Client: A histidine on a loop of the target, a HicA family toxin from a type II toxin-antitoxin system of Alphaproteobacteria, sits at the centre of this site. How does the antibody Fv meet it?

The target is: MSHHNKKVLEAIFAHPLGSNIDFKDVEHALASYGVAVEEKAANKVSLSKDGRSVIVHRPHQHTLPKDEVATIRGFLIDCGITPEKAA

The starting design is: VH: QVQLVESGGGLVQPGGSLRLSCAASGLISKYSSKNWVRQAPGKGLEWVSVIGALGTINYADSVKGRFTISRHNSKNTLYLEMNSLRPEDTAVYYCARYYYYGTILEAVWGQGTTVTVSS VL: DIQLTQSPSSLSASVGDRVTITCQASQDISDNLNWYQQKPGKAPKLLIYDASKLQTGVPSRFSASGSGTDFTFTISSLQPEDIATYYCQHEDSSGDVRYTFGGGTKVEIK

Predicted complex (target, then binder):
């Protein structure tokens, strides 16, 4: 349901970051907003849309490191995906 | 352009109460942390309280139990209810909002409202 | 709680001088340190975030470095408009969010 995916997107943009953002939830939410999510190697995931791409690491723990969240936010902004537009 | 405007400052006697407001104008991200920071005359900056984008609240030890931070999301307004005021609470009170736009930290501050606690 | 010790508390320098301010954290804070400028009668302004990243519109004569417990803020060539008090600040978001400011460094022109 788009409500859960929007909540995940909001959590990515929230300051300060919440705890326990599940990376699988992030993958699902980004896919629902049109981001191609591909496993490239063990614990490396490619996010791509509109000719743009970034590589992120799948965390061993549940919480994404702040630098990875910042990378994802920058990518999403460049793709025009923000909580305000995802209504 | 985002602007923050504090109001509600004034002169109050020790033991008194005061409610500060911080109104945001312009298009502002609701995903910011929302803060009160104070500065006593001639002194440095002192963080007072925060309410995070996801609702987490915290206070400096010096104000715990006396001050209450709250917000009204639809009015985009932040509040600080101050009770049991002491002379050392005399300061300019700033509201400040922090958020990341991608990888860049944005910090927006108001111009402050003055609280004077004196007999 | 984390404490920030700024040095010096004040300084006087000539236009064109290199100015260096230090901030020491009571424990390892990685790169979670920001630098602010506050001119008399004005609200603080963010200059540098995440230890070394220059905020949009901030002149390149401002720089900073450090990680862990020892942080340095530098003005490479002091200008008259740089008269201000400078603060380091830490955001601790590892648990309940908390912020700490250093004691400040007042910078004056000789």
């Amino acid at each position: 349901m788009s409500h859960h995916n929007k909540k995940v997107l909001e959590a990515i943009f929230a300051h300060p970051l919440g705890s326990n953002i599940d990376f699988k939830d992030v993958e699902h939410a980004l896919a629902s907003y049109g981001v191609a999510v591909e496993e490239k190697a063990a614990n490396k995931v490619s996010l791509s849309k509109d000719g743009r791409s970034v590589i992120v690491h799948r965390p061993h723990q549940h919480t994404l490191p702040k630098d990875e969240v910042a990378t994802i936010r920058g990518f999403l902004i460049d793709c025009g995906i923000t909580p305000e537009k995802a209504a | 352009q985002v602007q923050l405007v504090e109001s509600g400052g004034g002169l109050v006697q020790p033991g008194g109460s005061l409610r500060l407001s911080c109104a945001a104008s312009g298009l502002i991200s609701k995903y910011s942390s929302k803060n009160w920071v104070r500065q006593a005359p001639g002194k440095g900056l002192e963080w007072v309280s925060v309410i995070g984008a996801l609702g987490t609240i915290n206070y400096a030890d010096s104000v715990k139990g006396r001050f209450t931070i709250s917000r009204h999301n639809s009015k985009n307004t932040l509040y600080l209810e101050m009770n049991s005021l002491r002379p050392e609470d005399t300061a300019v009170y700033y509201c400040a909002r922090y958020y990341y736009y991608g990888t860049i930290l944005e910090a927006v501050w108001g111009q402050g409202t003055t609280v004077t606690v004196s007999s | 709680d984390i404490q920030l010790t700024q040095s010096p508390s004040s300084l006087s320098a000539s236009v064109g001088d290199r100015v260096t301010i230090t901030c020491q954290a009571s424990q390892d804070i990685s790169d979670n340190l920001n630098w602010y400028q506050q001119k008399p009668g004005k609200a603080p302004k963010l200059l540098i975030y995440d230890a070394s990243k220059l905020q949009t519109g901030v002149p390149s004569r401002f720089s900073a470095s450090g990680s862990g417990t020892d942080f340095t803020f530098t003005i490479s060539s002091l200008q008259p408009e740089d008269i201000a008090t400078y603060y380091c600040q830490h955001e601790d978001s590892s648990g309940d969010v908390r912020y700490t400011f250093g004691g400040g460094t007042k910078v004056e022109i000789k």

Consultant: Every structure and outcome here is a computer prediction, and none is a measurement. Numbering runs sequentially along each chain, without an antibody scheme.

That histidine, target H15, forms backbone hydrogen bonds with heavy-chain Y31, S33 and A53, and another hydrogen bond with light-chain E91. The heavy-chain CDR-H3 loop lies against a target helix at A70, R73 and I77. Target K66 makes salt bridges with light-chain D31 and D50.

Client: Heavy-chain Y31, in CDR-H1, also rests against target E10, P83 and E84. What does Y31→R do?

Consultant: Computed binding drops sharply, and no reliable pose emerges. Despite the nearby glutamates, a flexible cation seems a poor substitute for the tyrosine ring.

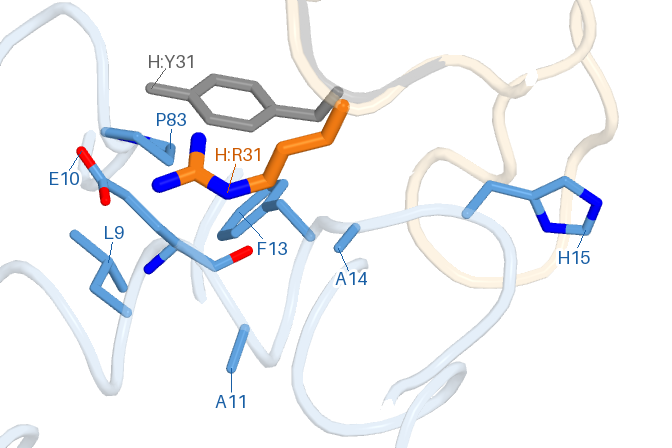
Heavy-chain Y31→R overlaid on the parent pose, with the old side chain gray, the new one orange, and target residues including E10, H15 and P83 blue. Only one of the repeated predictions is pictured each time, with dashes for its possible hydrogen bonds; the text counts only contacts that most of the models share.

Client: Heavy-chain S33, in the same loop, nestles against target H15. What about S33→G?

Consultant: It underperforms in silico, and its placement is uncertain. Glycine could still make the backbone bond, so the cost may be lost side-chain contact or a looser loop.

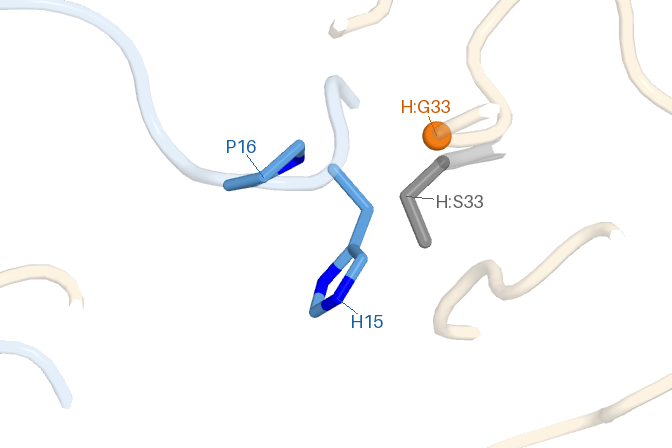
Heavy-chain S33→G beside target H15 and P16.

Client: Light-chain Y99, in CDR-L3, only grazes target H15. How does Y99→M fare?

Consultant: Computed binding goes up, and this variant becomes the parent sequence. Methionine has no persistent target contact, so the contacts don't explain the gain.

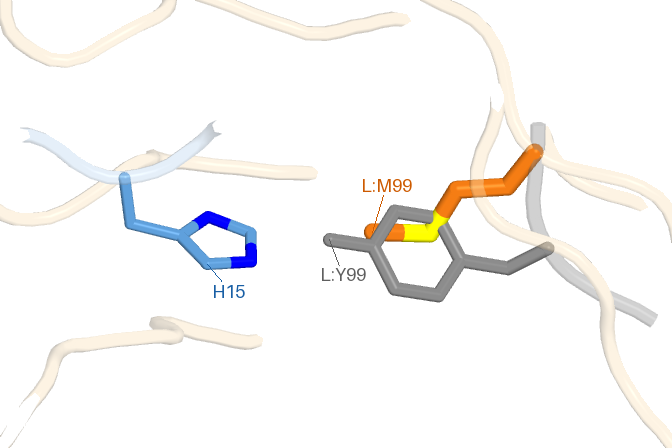
Light-chain Y99→M with target H15.

Client: Light-chain D31, in CDR-L1, pairs with target K66 but lies near the like-charged D67. And D31→A?

Consultant: That is predicted to destabilize the complex greatly. Alanine makes no lasting contact. Heavy-chain Y31 and Y100 also lose their packing against target E84 and A14, respectively, and heavy-chain S33 loses a hydrogen bond to H15. The salt bridge probably helps seat the whole Fv, outweighing any repulsion.

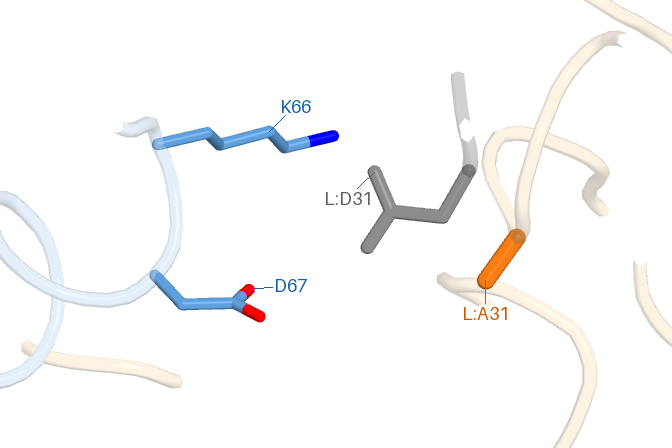
Light-chain D31→A near target K66 and D67.

Client: Heavy-chain T103, in CDR-H3, leans on target A70. What happens with T103→G?

Consultant: Computed binding falls steeply, leaving no dependable pose. Removing the side chain likely gives up a close fit to the helix and makes the loop more flexible.

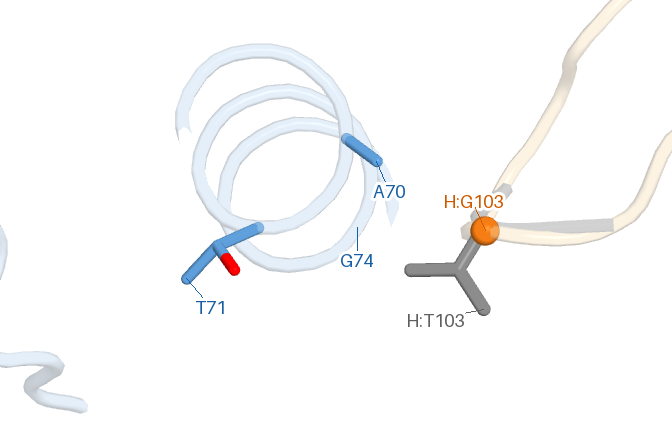
Heavy-chain T103→G overlaid on the parent pose, with target A70, T71 and G74.

Client: Light-chain S93, in CDR-L3, touches target P16 and hydrogen-bonds to the backbone of L17. How does S93→D do?

Consultant: It badly underperforms in silico and cannot be placed with confidence. Serine's hydroxyl can donate or accept a hydrogen bond, while aspartate only accepts and brings a charge that may be costly to bury.

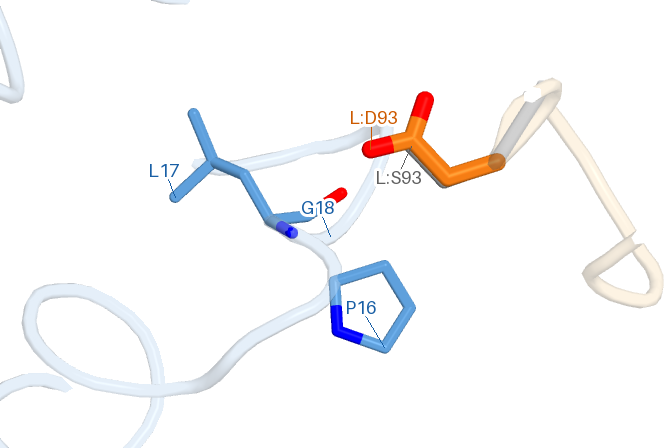
Light-chain S93→D overlaid on the parent pose, with target P16, L17 and G18.

Client: And the opposite charge at that serine, light-chain S93→R?

Consultant: Computed binding again goes far down, with the pose unresolved. Together, the two mutations suggest that this spot beside the target loop suits a small, neutral, polar side chain.

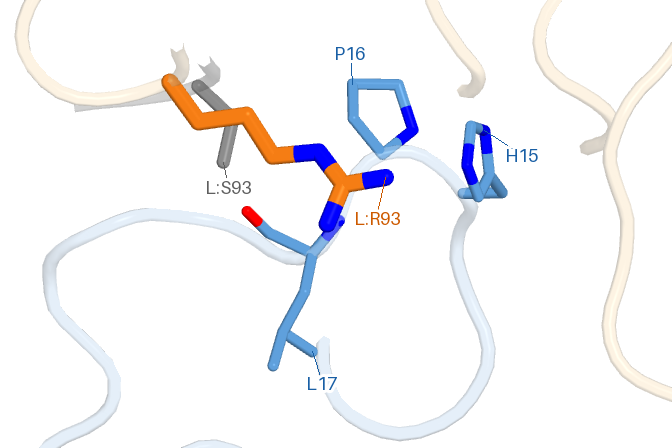
Light-chain S93→R overlaid on the parent pose, with target H15, P16 and L17.

Client: In the current parent sequence, heavy-chain S33 hydrogen-bonds to target H15 through both backbone and side chain. What does S33→Y do?

Consultant: It is predicted to destabilize the complex severely, and no clear arrangement emerges. Tyrosine is probably too large and glycine too spare, whereas serine holds a hydroxyl at a suitable distance.

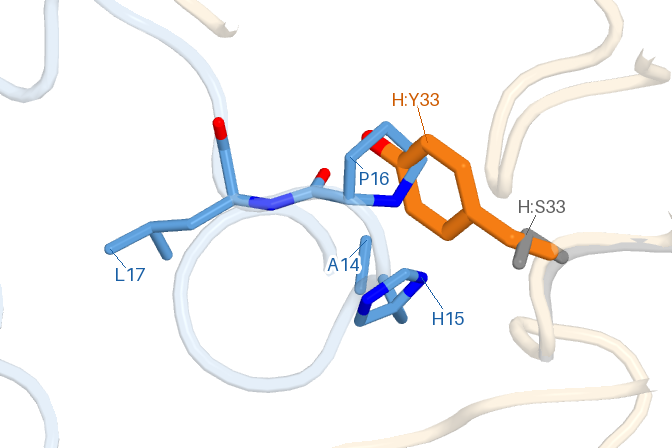
Heavy-chain S33→Y overlaid on the parent pose, with target A14 through L17.

Client: Heavy-chain Y31 now hydrogen-bonds to target E10, in addition to its earlier contacts. What about Y31→W?

Consultant: This variant underperforms by a wide margin in silico, with no trustworthy pose. Aromatic character alone appears insufficient, since tryptophan is bulkier and lacks tyrosine's hydroxyl.

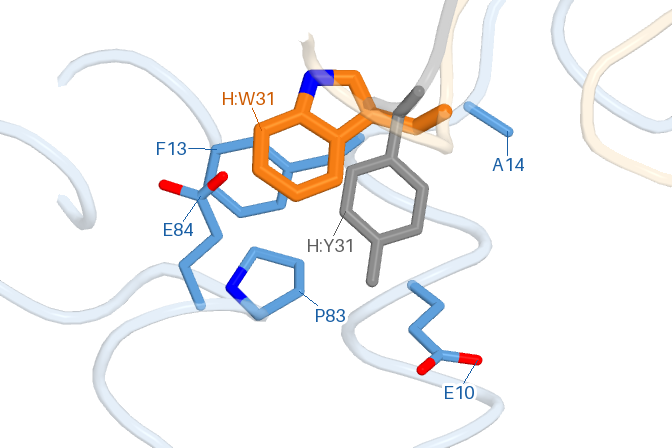
Heavy-chain Y31→W among target E10, F13, P83 and E84.

Client: Back at heavy-chain T103, which touches target A70, how does T103→P fare?

Consultant: It outperforms the parent sequence in silico and is carried forward. Proline keeps the A70 contact, and heavy-chain Y100 gains packing against target L17. The ring may stiffen CDR-H3 in a useful shape, which would also fit the glycine result.

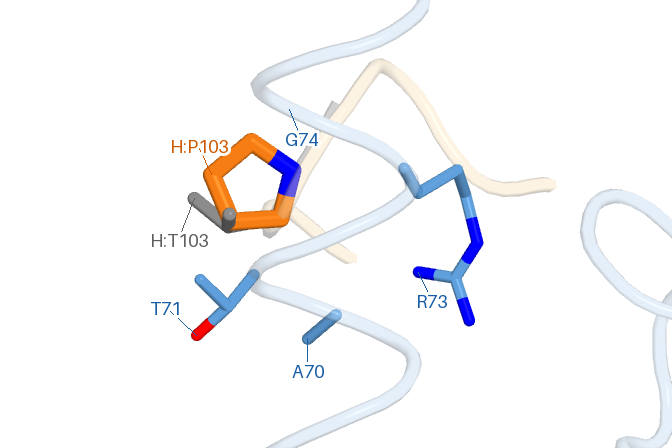
Heavy-chain T103→P beside target A70, R73 and G74.

Client: Heavy-chain Y98, also in CDR-H3, lies against target H15. What follows from Y98→E?

Consultant: Computed binding goes down a long way, and the new contacts are uncertain. The histidine may need a broad neighbouring ring, which a carboxylate cannot supply.

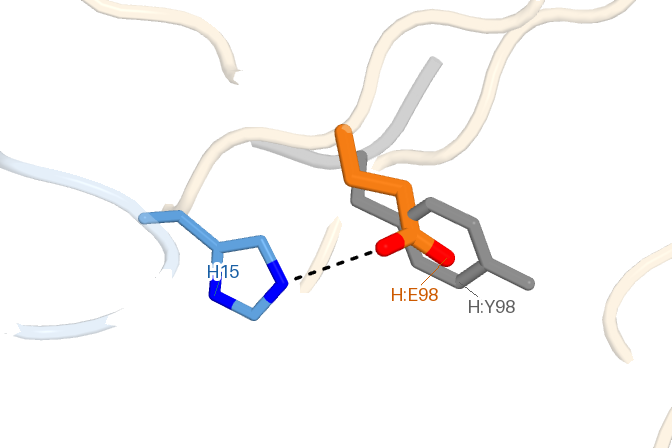
Heavy-chain Y98→E with target H15.

Client: Heavy-chain E106, further along that loop, has no consistent contact with the target. And E106→K?

Consultant: The mutation is predicted to stabilize the complex and joins the parent sequence. Lysine makes no consistent contact either, so the contacts offer no explanation. Longer-range electrostatics or a change in loop shape might contribute.

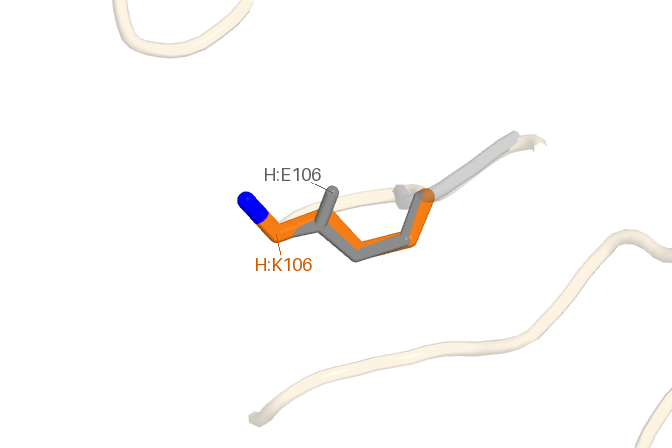
Heavy-chain E106→K, with no target residue near enough to draw.

Client: Heavy-chain L54, in CDR-H2, sits against target A14. What does L54→H do?

Consultant: Computed binding goes down. Histidine still reaches A14, but its polar ring is probably a poorer partner than leucine for alanine's methyl group.

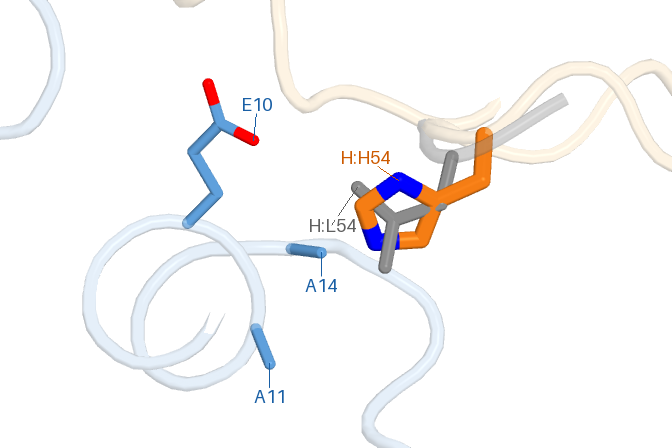
Heavy-chain L54→H near target E10, A11 and A14.

Client: Nearby, heavy-chain G52 just brushes target H15 and P16. How about G52→I?

Consultant: It underperforms heavily in silico, without a settled pose. A branched side chain may crowd the target loop or distort CDR-H2, where the adjacent heavy-chain A53 bonds to H15.

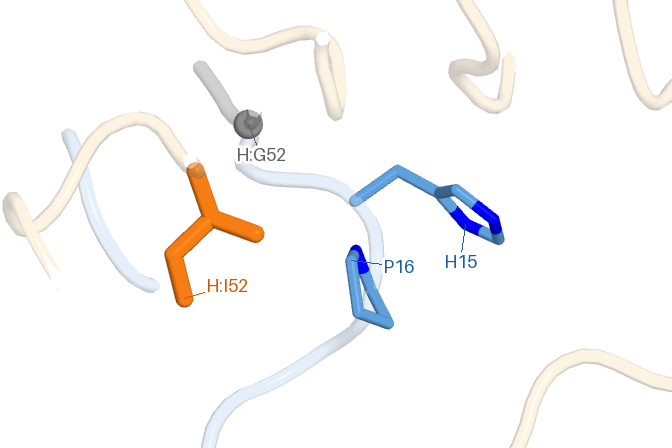
Heavy-chain G52→I beside target H15 and P16.

Client: Heavy-chain P103 now supplies the contact with target A70. What happens with P103→L?

Consultant: Computed binding plunges, and the complex has no reliable geometry. Leucine adds bulk and removes proline's backbone restraint. Considering threonine and glycine too, the position seems to suit a compact side chain that limits motion.

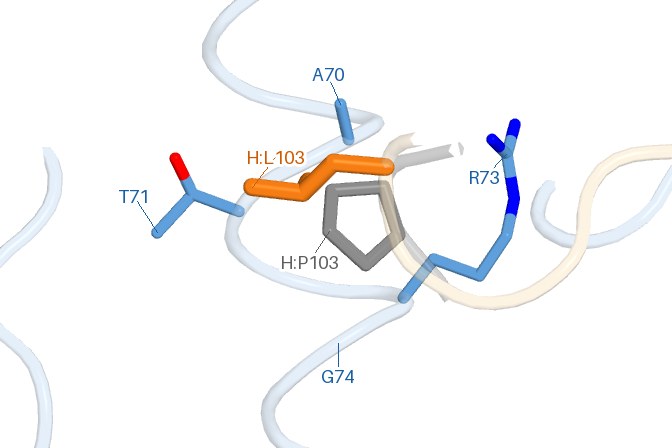
Heavy-chain P103→L with target A70, R73 and G74.

Client: Heavy-chain Y99, in CDR-H3, makes only glancing contact with target H15. What about Y99→L?

Consultant: It is predicted to destabilize the complex strongly, and the pose is left in doubt. So slight a contact doesn't explain the loss, though the ring may brace CDR-H3 from within the antibody.

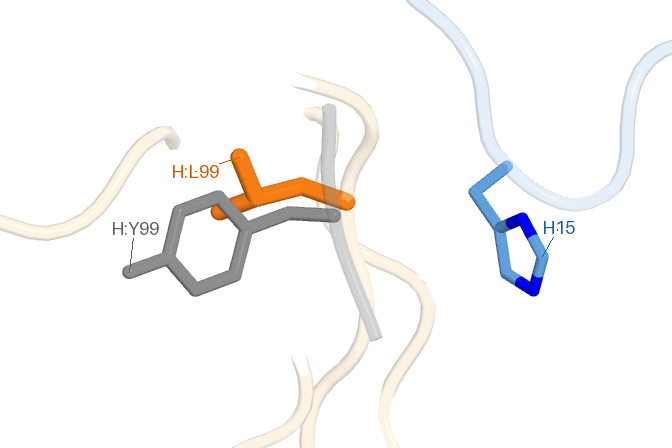
Heavy-chain Y99→L near target H15.

Client: Returning to heavy-chain L54 and its contact with target A14, how does L54→Y fare?

Consultant: It falls far below the parent sequence in silico. Tyrosine touches target A11 and A14 and hydrogen-bonds to the backbone of E10 and A11, but heavy-chain Y100 loses its contact with target L17. Accommodating the ring may shift the binder, so added local contacts need not improve the whole interface.

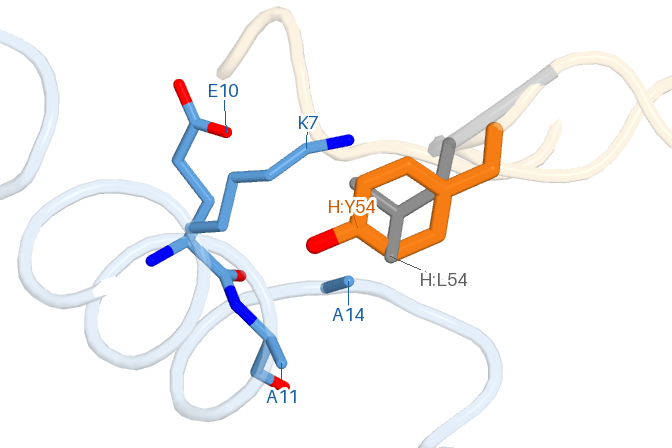
Heavy-chain L54→Y among target K7, E10, A11 and A14.

Client: Which design comes out best overall?

Consultant: The one with light-chain Y99→M + heavy-chain T103→P + heavy-chain E106→K. Its computed binding is far above that of the starting design, and its interface is predicted with confidence.

Its sequence is: VH: QVQLVESGGGLVQPGGSLRLSCAASGLISKYSSKNWVRQAPGKGLEWVSVIGALGTINYADSVKGRFTISRHNSKNTLYLEMNSLRPEDTAVYYCARYYYYGPILKAVWGQGTTVTVSS VL: DIQLTQSPSSLSASVGDRVTITCQASQDISDNLNWYQQKPGKAPKLLIYDASKLQTGVPSRFSASGSGTDFTFTISSLQPEDIATYYCQHEDSSGDVRMTFGGGTKVEIK

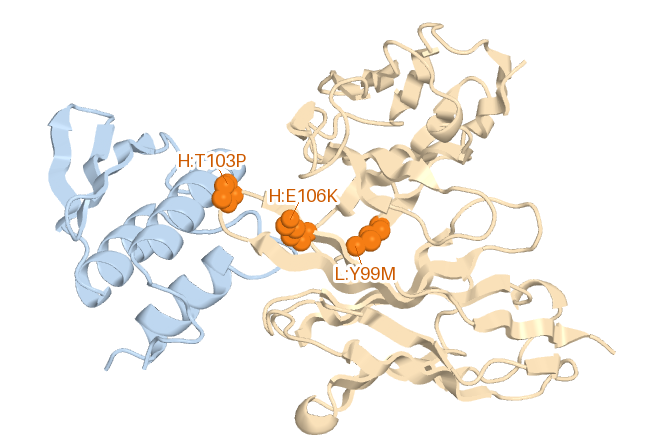
The whole final complex, with the target pale blue, the binder pale orange, and side chains that differ from the start as orange spheres.

Client: So what does this target want from a binder?

Consultant: The predictions favor a close-fitting pocket around target H15, with backbone bonds from heavy-chain Y31, S33 and A53, aromatic packing from heavy-chain Y98 and Y100, and a hydrogen bond from light-chain E91. Tyrosine suits heavy-chain position 31, where it also reaches target E10, P83 and E84. Beside the target loop, they favor keeping the small heavy-chain S33 and G52 and light-chain S93, with aliphatic heavy-chain L54 against target A14.

Along the helix, they favor an acidic light-chain D31 facing target K66. Light-chain N32 and D50 share that lysine, and light-chain K53 pairs with target D67, though no variant tests those three. Compact heavy-chain P103 suits target A70, while the backbone of heavy-chain G102 bonds to target R73. Where direct contact is slight or absent, light-chain M99 and heavy-chain Y99 and K106 are preferred.

The changes to avoid, on these predictions, are extra bulk at heavy-chain 33, 52 and 103, glycine at heavy-chain 33 or 103, polar rings at heavy-chain 54, charge at light-chain 93, replacing the heavy-chain tyrosines at 31, 98 and 99, and removing the salt bridge between light-chain D31 and target K66.